# Side-chain changes in a nanobody designed against peptide deformylase

Peptide deformylase is the enzyme that removes the formyl group from the N-terminal methionine of newly made bacterial proteins. The site considered here comprised a helix bearing both acidic and hydrophobic side chains, the adjoining loops and strands, and a helix near the C-terminus.

Target sequence: MSIQKVIRMGHPLLRQTAQTLTKEEILAESTQKLVQDMLDTMEEEQGIGIAAPQIGVSKQVALIGIPEESARYPQTESSPLIVVINPVITVLDETQQGFWEGCLSVPGLRGFVQRPRKVQIDYLDLNAQAQTIIAEDFLATVFQHELDHLFGKLYVDRITDLSKLSYMEEFVQFWAENPEAYKND

Starting nanobody: EVQLVESGGGLVQPGGSLRLSCAASGFTFSSSVMSWVRQAPGKGLEWIGRIYGLGLTKYNPSLKSLVTISRDNSKNTLYLQMNSLRAEDTATYYCAKEEIILDYQFNMRFEMKYWGQGTTVTVSS

In silico complex, binder last:
Amino acid sequence: MSIQKVIRMGHPLLRQTAQTLTKEEILAESTQKLVQDMLDTMEEEQGIGIAAPQIGVSKQVALIGIPEESARYPQTESSPLIVVINPVITVLDETQQGFWEGCLSVPGLRGFVQRPRKVQIDYLDLNAQAQTIIAEDFLATVFQHELDHLFGKLYVDRITDLSKLSYMEEFVQFWAENPEAYKND
Amino acid sequence: EVQLVESGGGLVQPGGSLRLSCAASGFTFSSSVMSWVRQAPGKGLEWIGRIYGLGLTKYNPSLKSLVTISRDNSKNTLYLQMNSLRAEDTATYYCAKEEIILDYQFNMRFEMKYWGQGTTVTVSS
Repeated sequence: MSIQKVIRMGHPLLRQTAQTLTKEEILAESTQKLVQDMLDTMEEEQGIGIAAPQIGVSKQVALIGIPEESARYPQTESSPLIVVINPVITVLDETQQGFWEGCLSVPGLRGFVQRPRKVQIDYLDLNAQAQTIIAEDFLATVFQHELDHLFGKLYVDRITDLSKLSYMEEFVQFWAENPEAYKND
Repeated sequence: EVQLVESGGGLVQPGGSLRLSCAASGFTFSSSVMSWVRQAPGKGLEWIGRIYGLGLTKYNPSLKSLVTISRDNSKNTLYLQMNSLRAEDTATYYCAKEEIILDYQFNMRFEMKYWGQGTTVTVSS
């Protein structure tokens, strides 16, 4: 178990395209250790996902956990933990949906972000085997958020209405339960 | 219906080893987060650790050197290997299915929602 420091927005590594992994690299002990370090860090920080760049490793590896029950966003499918390596994302439905997103690398803030509601993710798992998942609704947003990190993007880059960027305390007090917070004009 | 059935408990001498099993049914075991918890006589519950569907684990730091959690997804079975057992490891051991919950602050938490009936391990000369 090794909890790593999460690097924050402004660190130049968060703005780089991370390197892909070869099959040999995926199967190496170093990748197993990386994934364990990412999991330990994600759990300590209570995040629902983490990408290797967020702990200072410029590799295309992400972990995505989806809670079976969400206090804020209804969940249509359960995806308890997925390891995603060298992903390719394809938009299947461009229809926009909005969620208030937060990020371990942007601590204490929440922002309203609109994204396509349905995507396909083609990726390699920890056994270097090809996998495909089709994600919709909240799950689609989670995958797009986490995979953005592998290509140097943060959710703040995708905010179109900056009046909907808030500190966490104000978000909880004024926006979380407010229907206007989820409208796109 | 979720069902979890532990087995493999019994009497073991100090310094010995024991492997407990938990047979699971009623849910997709291969993607589930599973855990072991124990309760010594007259004591509260003590979390031992969890294992994800892919085999990644997290342990209670105080027990890490004594235990190994594993799973066989083809048999829907969770295991707890215990080594170098001491009298203080005497307890009822439970397997549990954990569920991930997201709160309003987007903090991920775990809840042990489904439990087995437990299997008793006694470490005694």

All structures and changes in binding were computed predictions, and none was measured in the laboratory. Residues are numbered sequentially along each chain, without an antibody numbering scheme. Every change was made in the nanobody, and each variant was compared with its parent, the best design up to that point.

## CDR3, CDR1 and the target loops

As a result of changing Asn107 to Arg in CDR3, predicted affinity increased. Both side chains lay against Gln46 in a target loop, and the neighbouring nanobody residue Phe106 lost its contact with target Tyr73. These contacts did not explain the gain. Arg107 was carried forward.

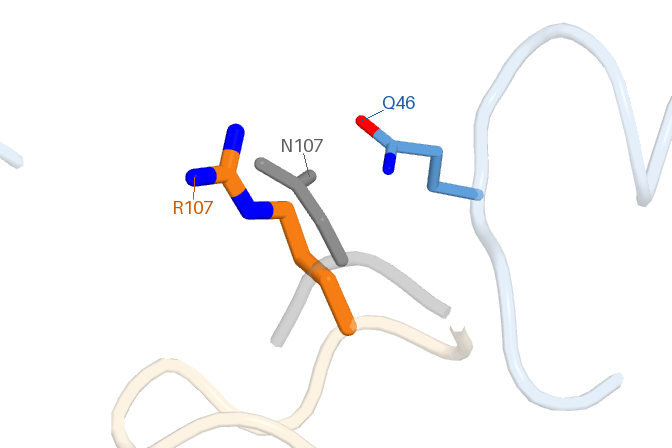
Asn107 to Arg beside target Gln46, with the old side chain in gray, the new one in orange and the target in blue. These views use one predicted model apiece and draw its polar contacts as dashes; only those that persist from model to model count as bonds in the text.

For Val33 to Ile in CDR1 together with Glu99 to Tyr in CDR3, the prediction was far better binding. Glu99 had placed a negative charge close to target Glu68, and tyrosine kept the packing without that likely repulsion. Ile33, like the valine, rested on target Pro80. Nanobody Ile100 also gained contact with target Gly65 and Ile66, and nanobody Met108 with target Met42. Charge relief and closer packing may both have contributed, but the two changes were not separated. Both entered the parent.

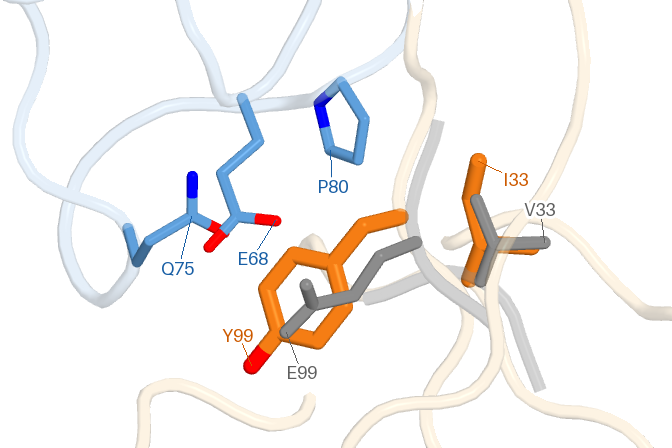
Glu99 to Tyr and Val33 to Ile, with target Glu68, Gln75 and Pro80.

The variant Phe106 to Leu was predicted to preserve affinity. This CDR3 side chain exchanged contact with target Phe138 for contact with target Phe171. One hydrophobic pairing apparently served about as well as the other, and the parent kept phenylalanine.

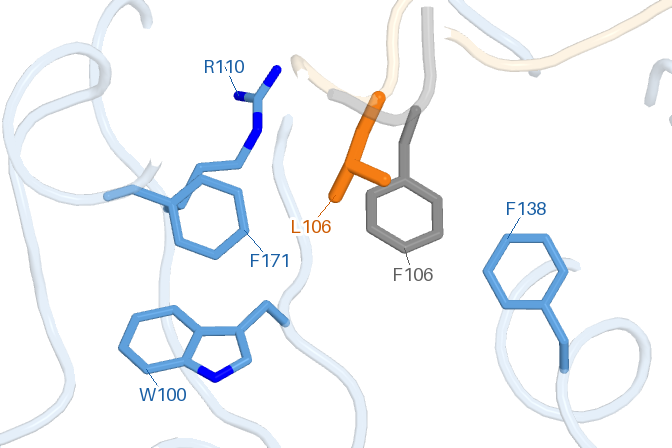
Phe106 to Leu among target Trp100, Arg110, Phe138 and Phe171.

## The acidic helix and the loop around target Glu68

Changing Lys58 to Arg in CDR2 raised predicted affinity. Lysine had touched target Met1 and formed a salt bridge with target Glu43, whereas arginine bridged both Asp40 and Glu43 on the target helix. Nanobody Arg50 also gained packing against that glutamate. The broad guanidinium group probably suited two carboxylates a helical turn apart better than the single amine of lysine did. Arg58 was retained.

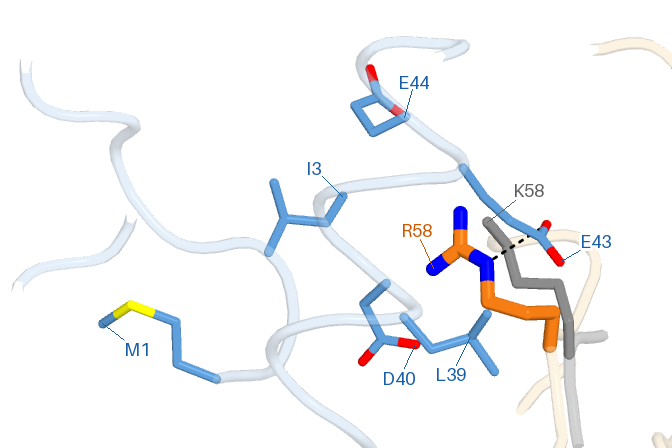
Lys58 to Arg near target Met1, Asp40, Glu43 and Glu44.

With Ile100 changed to Val in CDR3, modelled binding was worse. Isoleucine had touched target Gly65, Ile66, Pro67 and Pro80. Valine, shorter by one carbon, packed only against Pro67, although its backbone still paired with target Glu68. Nanobody Met108 also lost packing with target Glu43 and Gln46. The shorter reach probably mattered, and a new salt bridge from nanobody Lys97 to target Glu68 did not make up for it. Ile100 stayed.

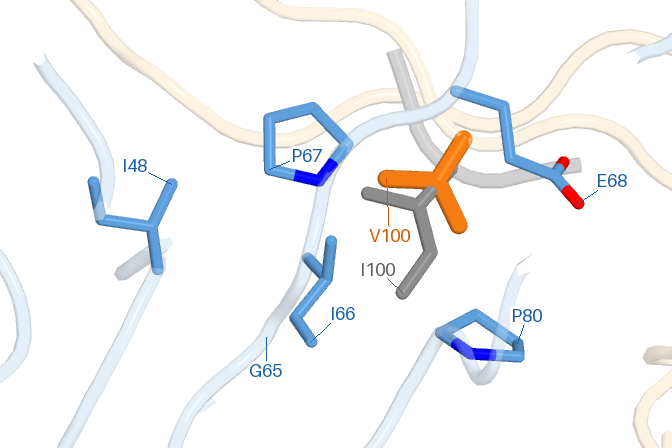
Ile100 to Val with target Gly65, Ile66, Pro67, Glu68 and Pro80.

The variant Ile100 to Asn was computed to be affinity-preserving. Asparagine stayed against target Pro67 and formed hydrogen bonds to the backbone of target Ile66, Glu68 and Pro80, while its own backbone paired with target Glu68 and Glu69. The shifts at nanobody Lys97 and Met108 seen with valine recurred, so they alone were unlikely to explain the valine result. Polar bonds appeared to replace the lost hydrophobic packing. The parent was unchanged.

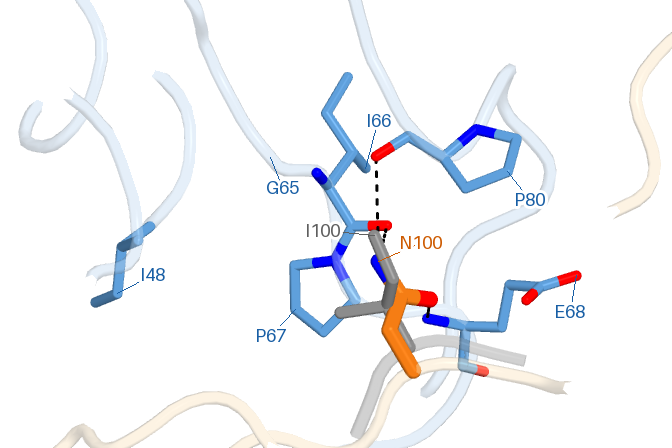
Ile100 to Asn with target Ile66, Pro67, Glu68 and Pro80.

When Arg58 to Lys was combined with Tyr99 to Asn, predicted affinity decreased. Lys58 still touched target Glu43, but the salt bridges to that residue and to target Asp40 were gone. Asn99 contacted target Glu68 and hydrogen-bonded to it, while nanobody Glu111 came close to the same acid. The loss agreed with the earlier preference for arginine over lysine, although position 99 may have shared in it. Neither change was kept.

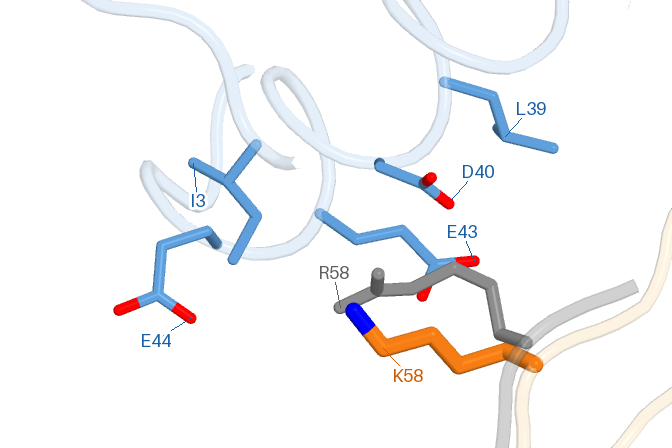
Arg58 to Lys beside target Leu39, Asp40, Glu43 and Glu44.

## Across the CDR surface

For Leu54 to Asp in CDR2 with Met108 to Leu in CDR3, the prediction was far worse binding. Leu54 had only grazed target Val83 and Leu126, and aspartate found no lasting partner. Met108 had sat among target Met42, Glu43, Gln46 and Ile48, pairing its backbone with that of Gln46. The variant adopted a different pose, with Leu108 against target Gln32, Val35, Gln36 and Leu39. Either the added charge or the branched leucine could have disfavored the original fit, and both were discarded.

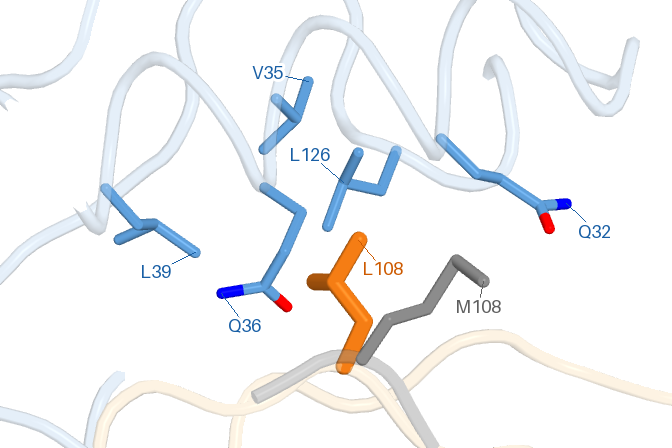
Met108 to Leu, with the parent laid onto the new pose, near target Gln32, Val35, Gln36 and Leu39.

The CDR3 variant combining Tyr104 to His and Arg109 to Gly was modelled as affinity-preserving. Tyr104 had leaned on target Val172, and Arg109 had brushed target Gln46. Neither replacement made a persistent contact, suggesting that the original contacts contributed little. The pair was not adopted.

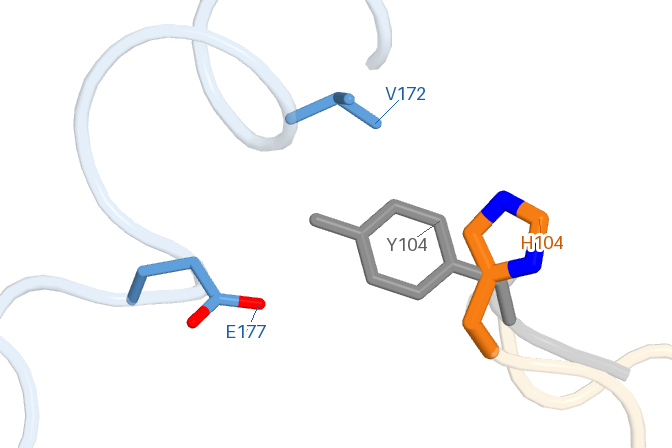
Tyr104 to His with target Val172 and Glu177.

After Ser31 was changed to Leu in CDR1, predicted affinity held. Both residues lay against Ser79 in a target loop. The larger hydrophobic side chain found no additional partner, which may be why it brought no benefit. Ser31 remained.

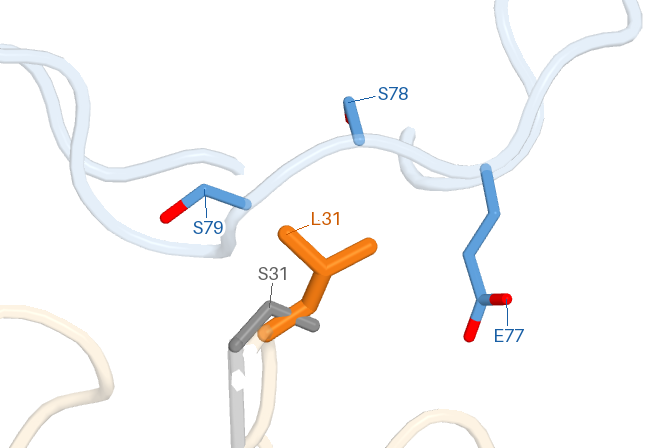
Ser31 to Leu alongside target Glu77, Ser78 and Ser79.

Ile101 to Val in CDR3 made no appreciable difference to computed binding. Isoleucine had only a marginal contact with target Glu69, and valine had no stable one. Unlike its neighbour at position 100, this residue seemed to have little packing to lose by shortening. The parent stood.

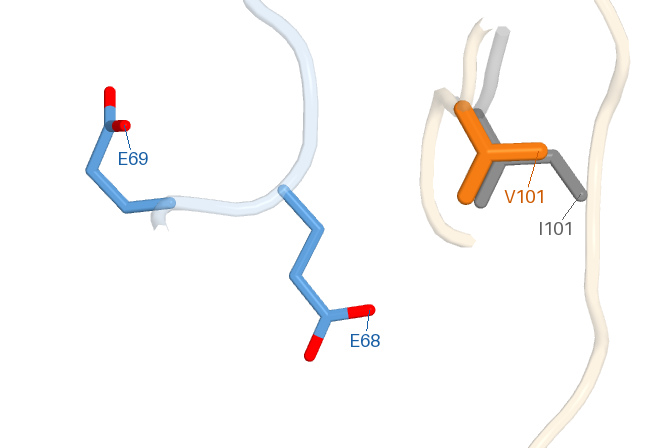
Ile101 to Val near target Glu68 and Glu69.

The variant Met108 to Tyr was predicted to be strongly affinity-lowering. Tyrosine kept the backbone pairing with target Gln46 and the contact with target Ile48. Its side chain, however, lay against target Gly47, Gly65 and Pro67, hydrogen-bonding to the Gly65 backbone, and no longer met Met42 or Glu43 on the target helix. Nanobody Ile100 lost its own contact with target Gly65. The rigid ring probably could not follow the path of the flexible methionine, which was retained.

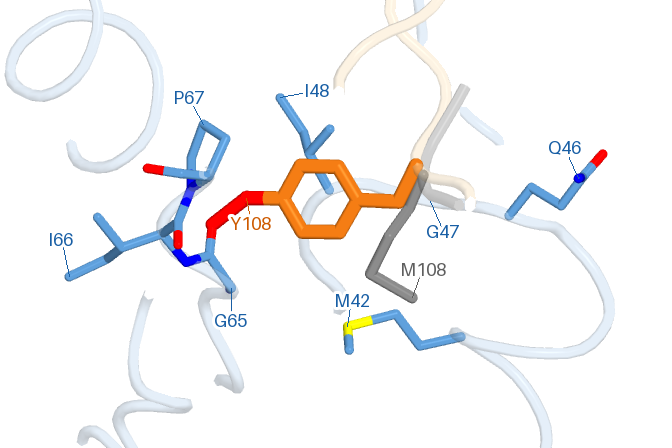
Met108 to Tyr among target Met42, Gln46, Gly47, Ile48, Gly65 and Pro67.

On changing Ile101 to Asn, expected affinity stayed level. A glancing contact with target Glu69 gave way to an equally faint one with target Glu68. Together with the valine result, this suggested that position 101 had no particular need for a hydrophobic side chain. Asparagine was not carried forward.

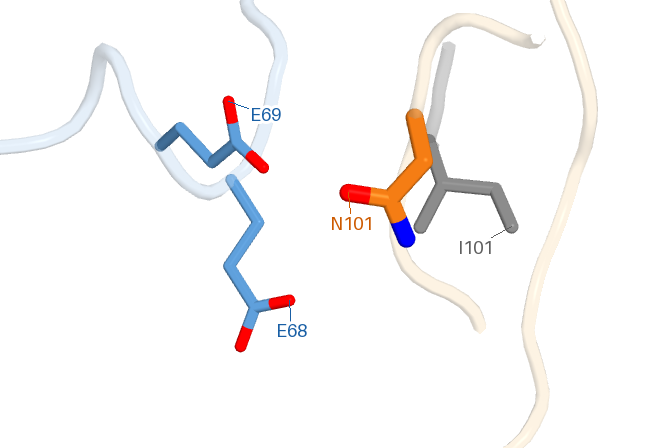
Ile101 to Asn near target Glu68 and Glu69.

For Gln105 to Trp in CDR3, the prediction was essentially no difference. The hydrogen bond from this residue's backbone to target Arg110 survived, as might be expected of a bond that does not use the side chain. The indole added contact with target Val172, apparently to little effect, and the parent kept glutamine.

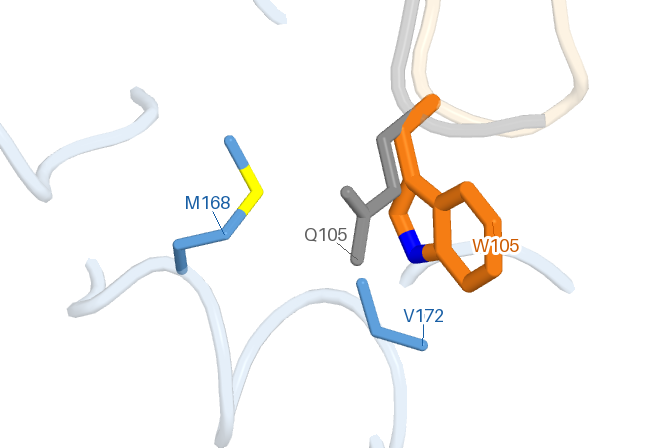
Gln105 to Trp with target Met168 and Val172.

## Around target Glu43 and Gln46

The CDR2 variant Tyr52 to Leu was modelled as sharply affinity-lowering. Leucine maintained the packing against target Leu39 and Leu81 but could not supply the tyrosine's hydrogen bond to target Glu43. Nanobody Arg50 and Met108 also stopped packing against that glutamate. The phenol may therefore have held the acid in place for several partners, although the roles of its ring and hydroxyl were not separated. Tyr52 stayed.

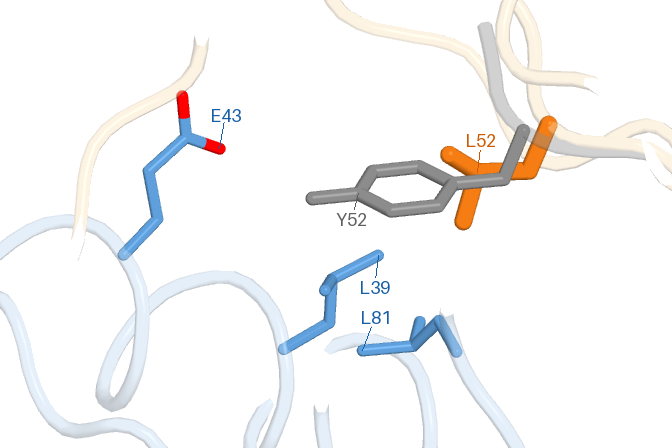
Tyr52 to Leu with target Leu39, Glu43 and Leu81.

With Arg58 changed to Thr and Arg107 to Gln, predicted affinity held. Threonine gave up the salt bridges to target Asp40 and Glu43, but it packed against target Leu39 and Glu43 and hydrogen-bonded to the latter. Gln107 only skimmed target Gln46. Elsewhere, nanobody Phe106 gained contact with target Trp100, and nanobody Ser31 lost contact with target Ser79. A neutral hydrogen bond may have stood in for the ion pairs, though the two changes could also have offset each other. Both arginines remained in the parent.

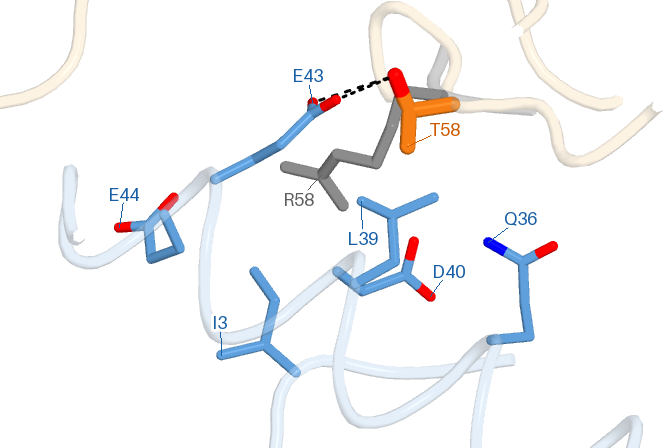
Arg58 to Thr beside target Gln36, Leu39, Asp40 and Glu43.

For Met108 to Arg, computed binding was far worse. Arginine preserved the backbone pairing with target Gln46 and lay along target Gln46, Gly47 and Ile48, but like tyrosine it lost target Met42 and Glu43. Nanobody Ile100 also lost contact with target Gly65 and Ile66. A charged group was probably ill suited to this partly hydrophobic space, even with a glutamate nearby. The change was rejected.

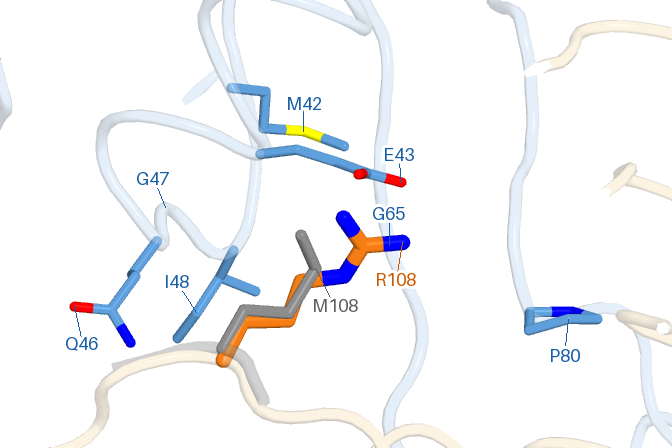
Met108 to Arg among target Met42, Glu43, Gln46, Gly47 and Ile48.

## The whole interface

The best design carried Val33 to Ile, Lys58 to Arg, Glu99 to Tyr and Asn107 to Arg. It was predicted to bind far better than the starting nanobody, and its interface was modelled with confidence.

Final nanobody: EVQLVESGGGLVQPGGSLRLSCAASGFTFSSSIMSWVRQAPGKGLEWIGRIYGLGLTRYNPSLKSLVTISRDNSKNTLYLQMNSLRAEDTATYYCAKEYIILDYQFRMRFEMKYWGQGTTVTVSS

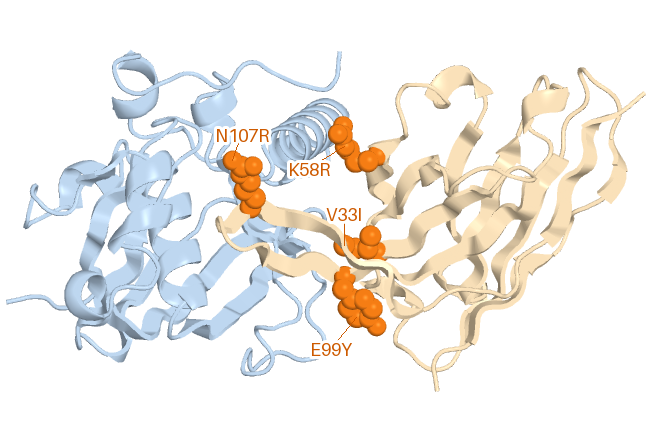
The final complex, with the target in pale blue, the nanobody in pale orange and the side chains that differ from the start as orange spheres.

On the target's acidic helix, the predictions favored hydrogen-bond donors and positive charges gathered around Glu43, supplied by nanobody Arg50, Tyr52 and Arg58. Hydrophobic packing by leucine was not enough at position 52. Arginine outperformed lysine at position 58, although threonine was tolerated in a paired change. Beside this cluster, position 108 favored flexible, uncharged methionine, which reached both Met42 and Ile48 of the target.

Along the loop around target Glu68, the predictions favored a side chain at nanobody position 100 that engaged target Ile66 and Pro80, whether by packing or by hydrogen bonds. They also favored neutral Tyr99 in combination with Ile33 and, near target Gln46, arginine over asparagine at position 107. Nanobody positions 31, 101, 104, 105, 106 and 109 tolerated the changes tried without benefiting from them. The choices to avoid, by these predictions, were an aromatic or charged residue at position 108, loss of the phenol at 52, shortening to valine at 100 and, probably, an acid facing target Glu68.